Client: The target is a GIY-YIG nuclease family protein from Acinetobacter.

Target sequence: MKIKGCKRQSFLDQAVQNGGQPIFYLIKCWDKEETFYKLGITVNNILTRYGTVKAMPYEWEILLELPDTAEAVYDLEVKFKTEMQDYHYKPKISFNGSTTECYTELSEALQKLIQ

Starting binder sequence: SKYKQYLNYLKFLVEEYGPKDLSDEELESLRRRFSIVISKLRKSPKNFQEFKDYFFSYFKEHGDFNEELFEIVKSLLQ

In silico complex, binder last:
Amino acid sequence: MKIKGCKRQSFLDQAVQNGGQPIFYLIKCWDKEETFYKLGITVNNILTRYGTVKAMPYEWEILLELPDTAEAVYDLEVKFKTEMQDYHYKPKISFNGSTTECYTELSEALQKLIQ
Amino acid sequence: SKYKQYLNYLKFLVEEYGPKDLSDEELESLRRRFSIVISKLRKSPKNFQEFKDYFFSYFKEHGDFNEELFEIVKSLLQ
């Protein structure tokens, strides 16, 4: 079964093709009604990804920004998504990644990283 | 600060991928050694690779690491 390897290799290939800096990131998001966290990986600048109201309808703040190799950031994302799966949260307003990458709480290990 | 997050990341890597037989006291001693090296760095790195380069440059110039610490850090950062 190659499903995991296909997603991982696709991100690694994207990082090579784009030439950008792979980043594992954690942001806090909120508005008047809800607060939550989003994590993810990107080879682009986070401001490019979330710098407009259309792209990110919530107020947001960077809690963690770890630039590393594509392999390292991909594996970090998998690890923390697994650790926090019971905290999964779907915000009322949709945006890129809002369905699967948002959480109500942070794991202990992730809290230590942002201290 | 970036140094604090990079120090936390180094500790995370040692705890997650390093030798599993290290005691809590040995891990704290390693963290303190990392903190000492980091406190002597003069440049603000742009990413973790540049941080690793400054970290190892300090080690090579000053020889502050013992052999065991150097091999642990080398294996995790290479």

Consultant: Every structure and outcome discussed here is a computed prediction rather than a measurement.

Client: How does the binder fare with p.Gln5His and p.Tyr9Ile, both in helix 1?

Consultant: It ranks lower than the starting design. Originally, binder Gln5 hydrogen-bonds to the backbone of target Leu63 and rests against Leu64. Binder Tyr9 lies against target Leu66, Leu76 and Leu113 and hydrogen-bonds to Asp68. The changed binder has no reliably predicted position on the target, so its contacts are unknown. Histidine alters the hydrogen-bonding geometry, and isoleucine lacks tyrosine's ring and hydroxyl; either could be responsible.

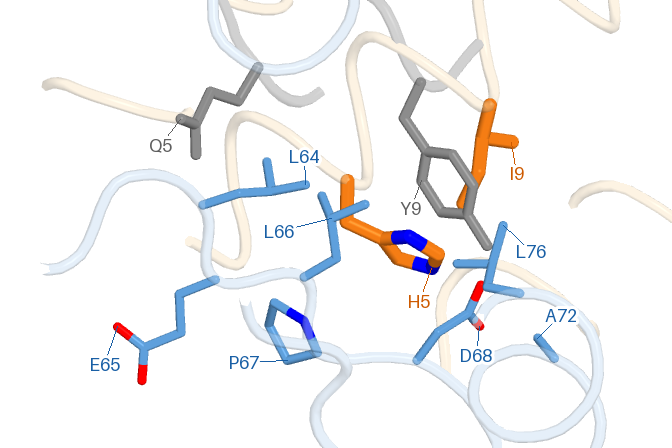
Changes p.Gln5His and p.Tyr9Ile overlaid on the earlier pose, with old side chains gray, new ones orange and target residues, including Leu64, Leu66, Asp68 and Leu76, blue. Only one of the repeated predictions is pictured each time, with dashes for its possible hydrogen bonds; the description keeps to bonds found in a majority of the models.

Client: What about p.Gln5Thr alone?

Consultant: Predicted affinity is lower than for the starting design. Threonine is still polar, but it is shorter and branches close to the backbone, so it may fail to reach target Leu63 and Leu64 as glutamine does. No dependable complex emerges to confirm that.

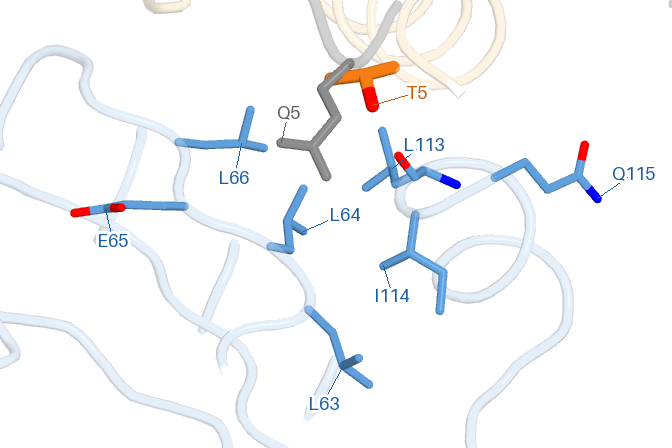
The p.Gln5Thr change superimposed on the earlier pose, beside target Leu63, Leu64 and Ile114.

Client: And p.Lys4Tyr with p.Gln5Asn?

Consultant: That pair is predicted to be deleterious. In the starting design, binder Lys4, also in helix 1, leans on target Gln115 and hydrogen-bonds to its backbone. Tyrosine replaces that flexible, charged chain with a bulky ring, while asparagine keeps the amide of binder Gln5 on a chain one carbon shorter. The binding arrangement becomes uncertain, and the two effects cannot be separated.

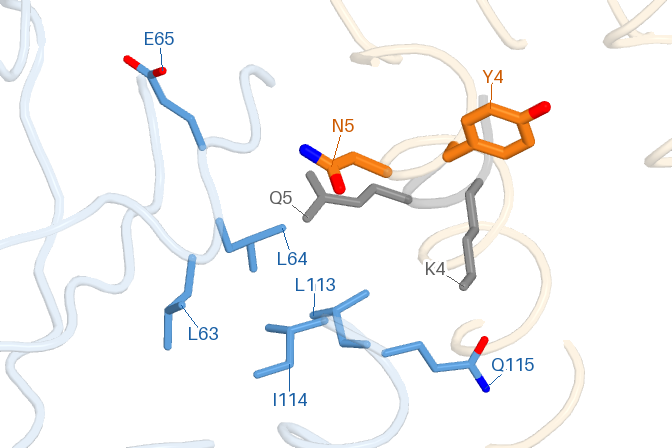
Changes p.Lys4Tyr and p.Gln5Asn, with target Leu63, Leu64 and Gln115.

Client: What happens with p.Tyr9Arg and p.Phe48Ile?

Consultant: This design ranks below the start. Arginine would bring a positive charge to the target leucines that binder Tyr9 covers, perhaps a poor trade even with target Asp68 nearby. Binder Phe48, in helix 3, touches Asp68 and shares a backbone-to-backbone hydrogen bond with target Pro67. Isoleucine could in principle keep that bond, but the complex is too uncertain to tell.

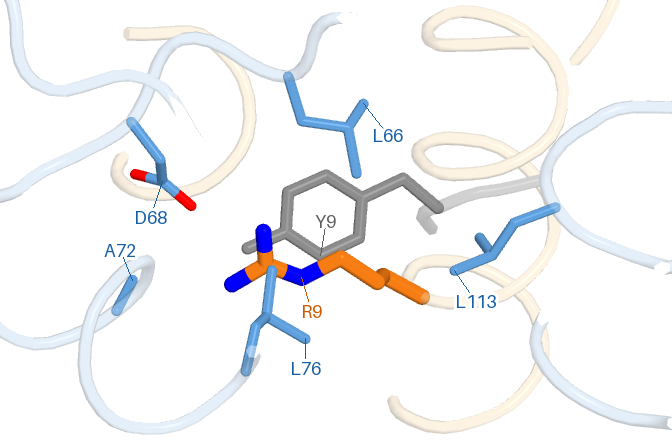
The p.Tyr9Arg change overlaid on the earlier pose, among target Leu66, Asp68, Leu76 and Leu113.

Client: How does p.Gln5Ser do?

Consultant: It lowers predicted affinity relative to the start. Serine's hydroxyl has much less reach than glutamine's amide, and the binder is no longer placed convincingly. Together with the threonine result, this suggests that polarity alone is insufficient: the side chain probably needs length to bond with target Leu63 while lying along Leu64.

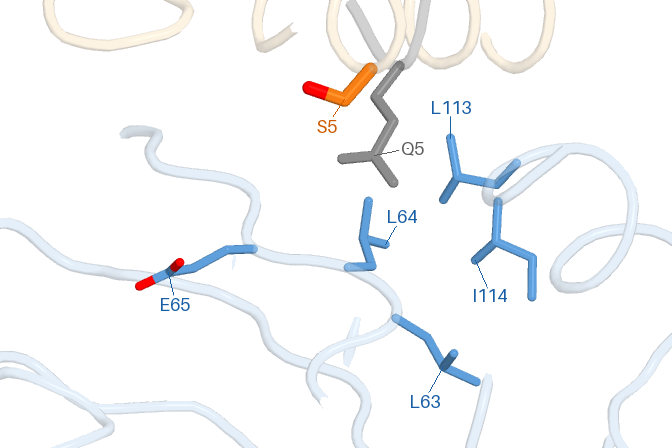
The p.Gln5Ser change near target Leu63, Leu64 and Glu65.

Client: What do p.Tyr9Leu and p.Phe48Leu do together?

Consultant: They are predicted to be deleterious, so the start remains the best design so far. Both binder positions stay hydrophobic but lose their flat rings, and position 9 loses the hydroxyl that can bond to target Asp68. Shape or hydrogen bonding may therefore matter, although there is no trustworthy picture of the new contacts.

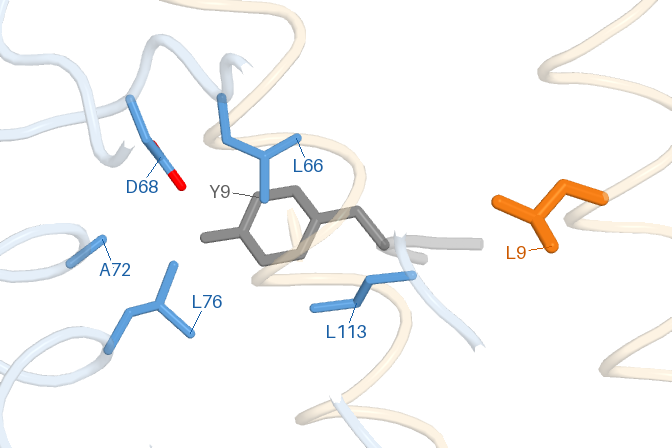
The p.Tyr9Leu change superimposed on the earlier pose, with target Leu66, Asp68 and Leu76.

Client: What about p.Arg32Asn in helix 2 and p.Lys60Glu in helix 3?

Consultant: This ranks higher and becomes the best design so far, so both changes carry forward. Neither position has a persistent contact with the target before or after, so contacts do not explain the gain. The pair makes the binder less positive, which might affect its fold or long-range electrostatics, but neither change can be credited alone.

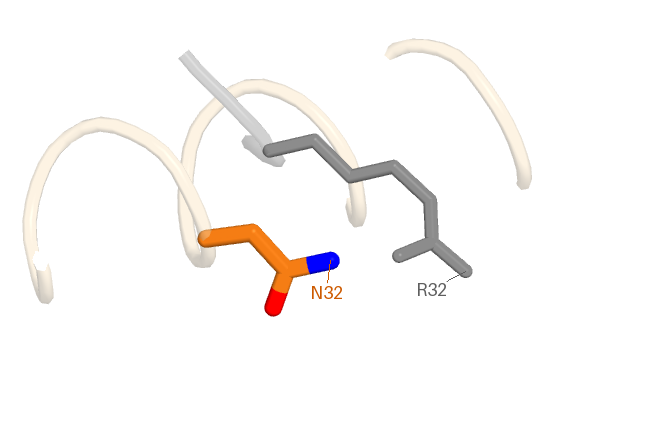
The p.Arg32Asn change, with no target residue close enough to draw.

Client: On that background, how do p.Asn8Asp and p.Tyr9Leu fare?

Consultant: Predicted affinity is far lower. In the best design so far, binder Asn8 in helix 1 sits against target Leu113 and hydrogen-bonds to its backbone. Aspartate is similar in size, but it is negative and its side chain cannot donate a hydrogen bond. Leucine meanwhile gives up binder Tyr9's bond to target Asp68. Both losses are plausible causes, with no credible bound structure to decide between them.

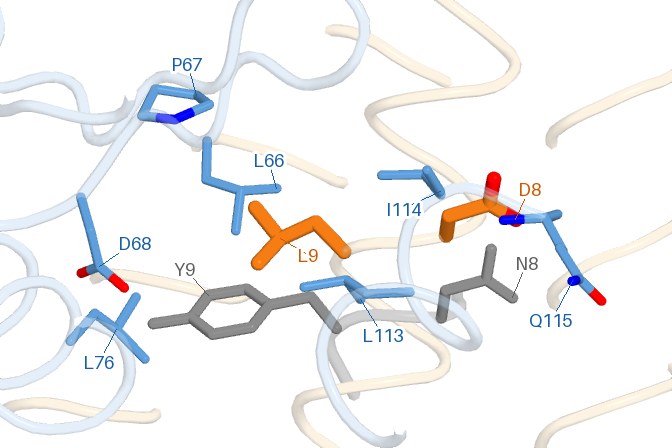
Changes p.Asn8Asp and p.Tyr9Leu, with target Leu66, Asp68, Leu76 and Leu113.

Client: And p.Asn8His with p.Tyr9His?

Consultant: The pair is predicted to be strongly deleterious. Histidine offers a ring and hydrogen bonding, but it is bulkier than asparagine, and shorter and more polar than tyrosine. At position 9 it may cover the target leucines poorly and fall short of Asp68. That remains an inference, since the binder's placement is unresolved.

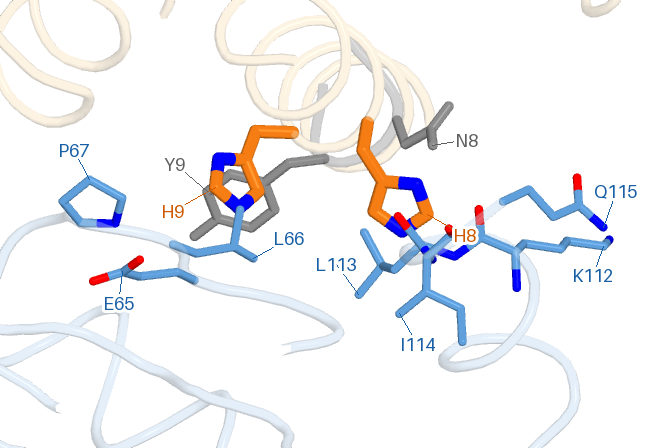
Changes p.Asn8His and p.Tyr9His overlaid on the earlier pose, near target Leu66, Lys112 and Leu113.

Client: What comes of p.Tyr9Phe with p.Tyr17Trp?

Consultant: It ranks far below the best design so far. Phenylalanine keeps the ring but drops the hydroxyl available to target Asp68. Binder Tyr17, further along helix 1, only grazes target Lys79, and tryptophan adds bulk there. No reliable binding mode is predicted. The result fits a role for the hydroxyl, but the tryptophan could equally be at fault.

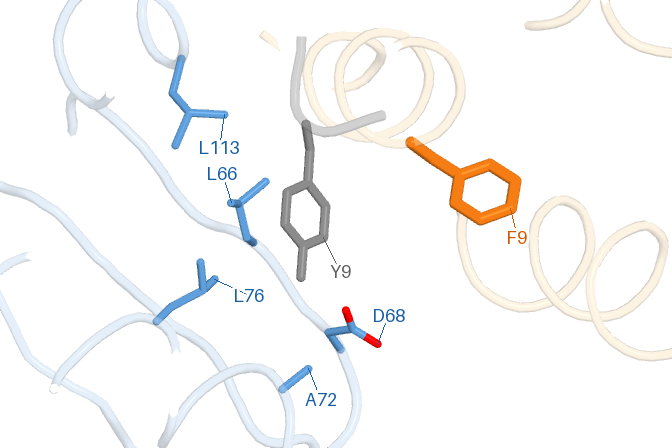
The p.Tyr9Phe change superimposed on the earlier pose, beside target Leu66, Asp68 and Leu76.

Client: What about p.Asn8Glu by itself?

Consultant: Predicted affinity falls sharply. A longer, negative side chain replaces the amide that meets target Leu113, and the complex becomes uncertain. This single change shows that the prediction is sensitive to binder position 8. A likely reason is that exposed backbone carbonyls on the target favor a hydrogen-bond donor, which glutamate's side chain lacks.

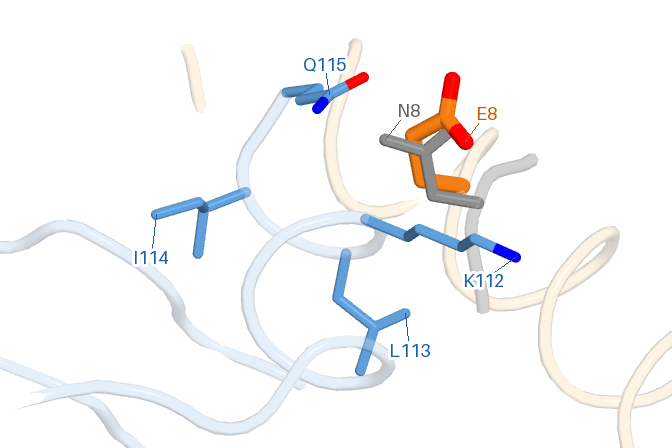
The p.Asn8Glu change beside target Lys112, Leu113, Ile114 and Gln115.

Client: And p.Glu16Gly?

Consultant: That ranks lower than the best design so far. Binder Glu16, in helix 1, lies against target Lys79 and forms a salt bridge with it. Glycine has no side chain to do either, and it also tends to destabilize helices. Either effect could explain why this design finds no well-defined position on the target.

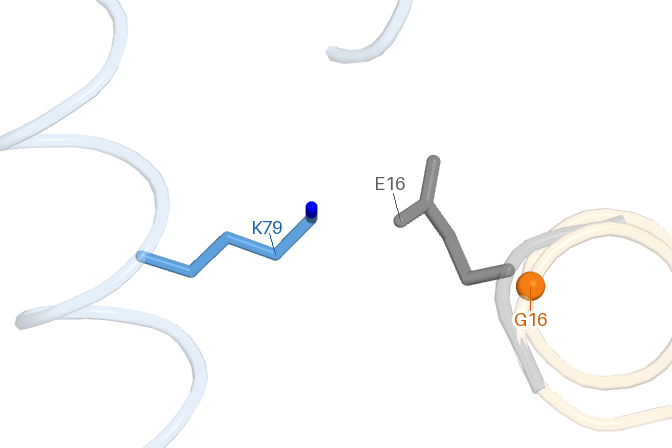
The p.Glu16Gly change with target Lys79.

Client: How does p.Lys11Ile do?

Consultant: It is predicted to be beneficial, and it joins the two changes already kept in the best design so far. Binder position 11 is in helix 1, yet neither lysine nor isoleucine consistently touches the target. Isoleucine might improve packing within the binder, but the interface contacts offer no explanation.

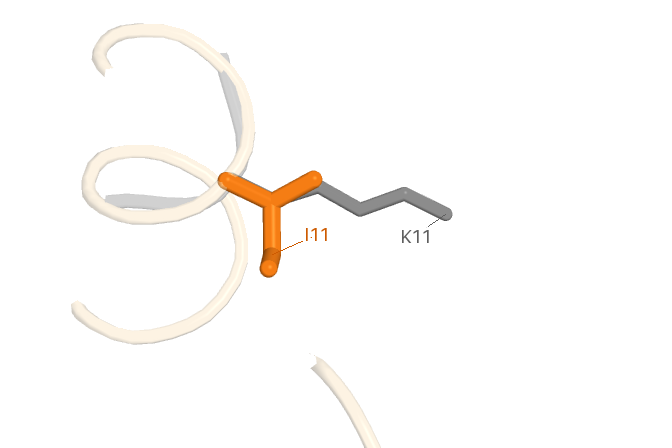
The p.Lys11Ile change, with no target residue near enough to show.

Client: What about p.Tyr9Glu with p.Glu15Asp?

Consultant: This design ranks far lower. Glutamate at position 9 would put a negative charge beside the target leucines and the acidic Asp68, which is probably unfavorable on both counts. Binder Glu15 only brushes target Lys112, though aspartate could weaken helix 1. The new contacts cannot be established, nor the blame divided.

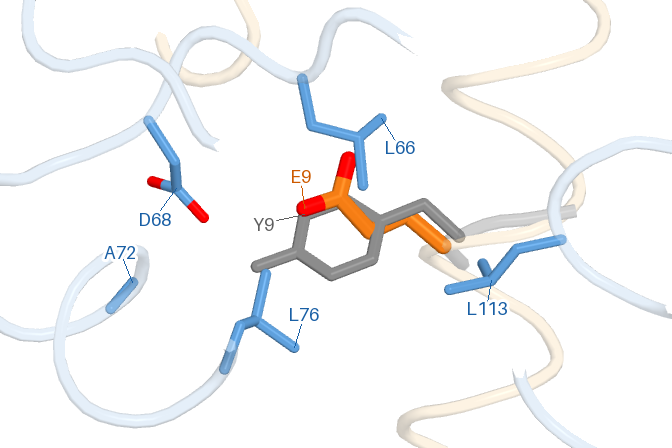
The p.Tyr9Glu change overlaid on the earlier pose, among target Leu66, Asp68, Leu76 and Leu113.

Client: What happens with p.Asp64Asn, in a binder loop, and p.Glu68Arg, in helix 4?

Consultant: Predicted affinity is far higher, making this the best design so far, with both changes kept. Neither position holds a lasting target contact before or after, but the binder shifts on the target. Binder Arg33, in helix 2, now forms a salt bridge with target Asp68 and presses against it and Ala72. In exchange, binder Lys4 and Asn8 lose hydrogen bonds to the backbone of target Gln115, and binder Phe12 leaves target Leu76. The gain may come indirectly through Arg33, though how the pair causes the shift is unclear.

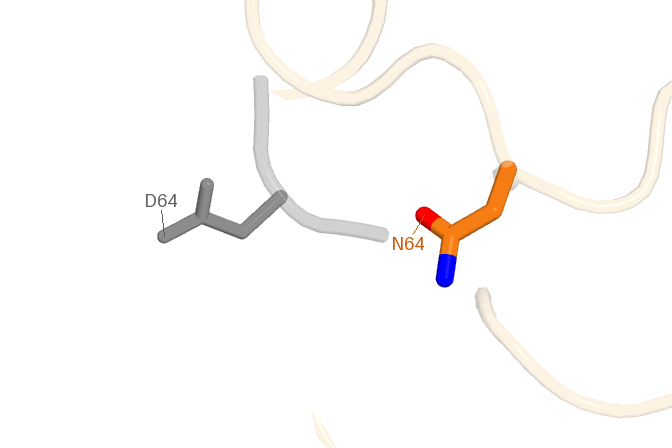
The p.Asp64Asn change with the two binders superimposed and no target residue close enough to draw.

Client: And p.Asn8His with p.Arg33His?

Consultant: Together they are predicted to be strongly deleterious. Binder His8 still touches target Leu113 and bonds to the backbone of Lys112, but loses asparagine's bond to the Leu113 backbone. Binder His33 stays against target Asp68 and Thr69, but loses the salt bridge and the Ala72 contact, as might be expected of a shorter, mostly uncharged side chain. Either change, or both, could account for the drop.

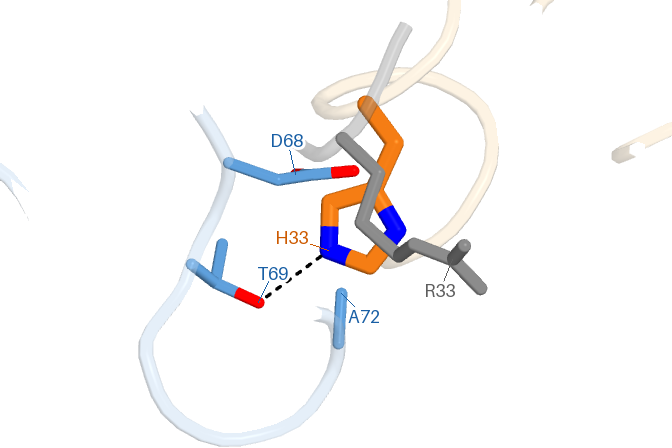
The p.Arg33His change with target Asp68, Thr69 and Ala72.

Client: Which design is best overall?

Consultant: The one carrying p.Lys11Ile, p.Arg32Asn, p.Lys60Glu, p.Asp64Asn and p.Glu68Arg. It ranks far higher than the start, and its interface is predicted with confidence.

Final sequence: SKYKQYLNYLIFLVEEYGPKDLSDEELESLRNRFSIVISKLRKSPKNFQEFKDYFFSYFEEHGNFNERLFEIVKSLLQ

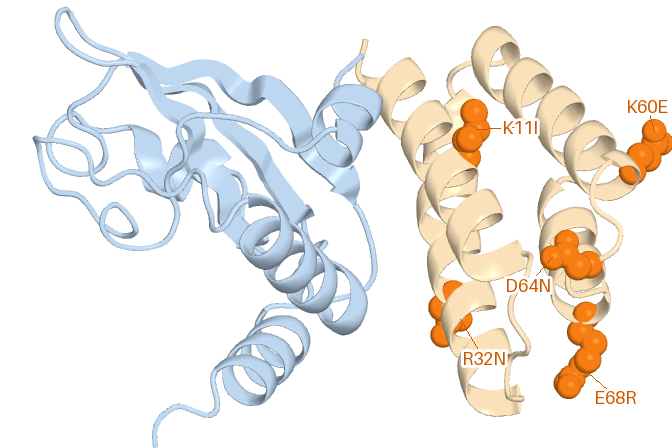
The whole final complex, with the target pale blue, the binder pale orange and side chains that differ from the start as orange spheres.

Client: So what does this target want from a binder?

Consultant: The predictions favor a helix that covers the target's leucines and hydrogen-bonds to the backbone around them. Binder position 5 suits a long amide, with Gln5 reaching the backbone of target Leu63 and Ile114. Position 8 suits a short neutral amide, with Asn8 bonding to the backbone of target Lys112 and Leu113. Binder Tyr9 supplies a ring for target Leu66, Leu76 and Leu113 and a hydroxyl for Asp68. Every design replacing it ranks lower, although it is never changed alone.

From helix 2, the predictions appear to favor a long positive side chain, binder Arg33, against target Asp68. Binder Tyr6, Ile36 and Lys40 gather around target Pro67, and binder Phe12 covers target Lys79 and Leu113, but alternatives at those binder positions are untested.

The predictions disfavor short polar residues at binder position 5, negative charge at 8 and, less conclusively, loss of Tyr9 or Arg33. They also disfavor glycine at 16, even though Glu16 is not among the final design's main contacts. All the predicted gains come from keeping the contact residues and changing positions with no steady target contact.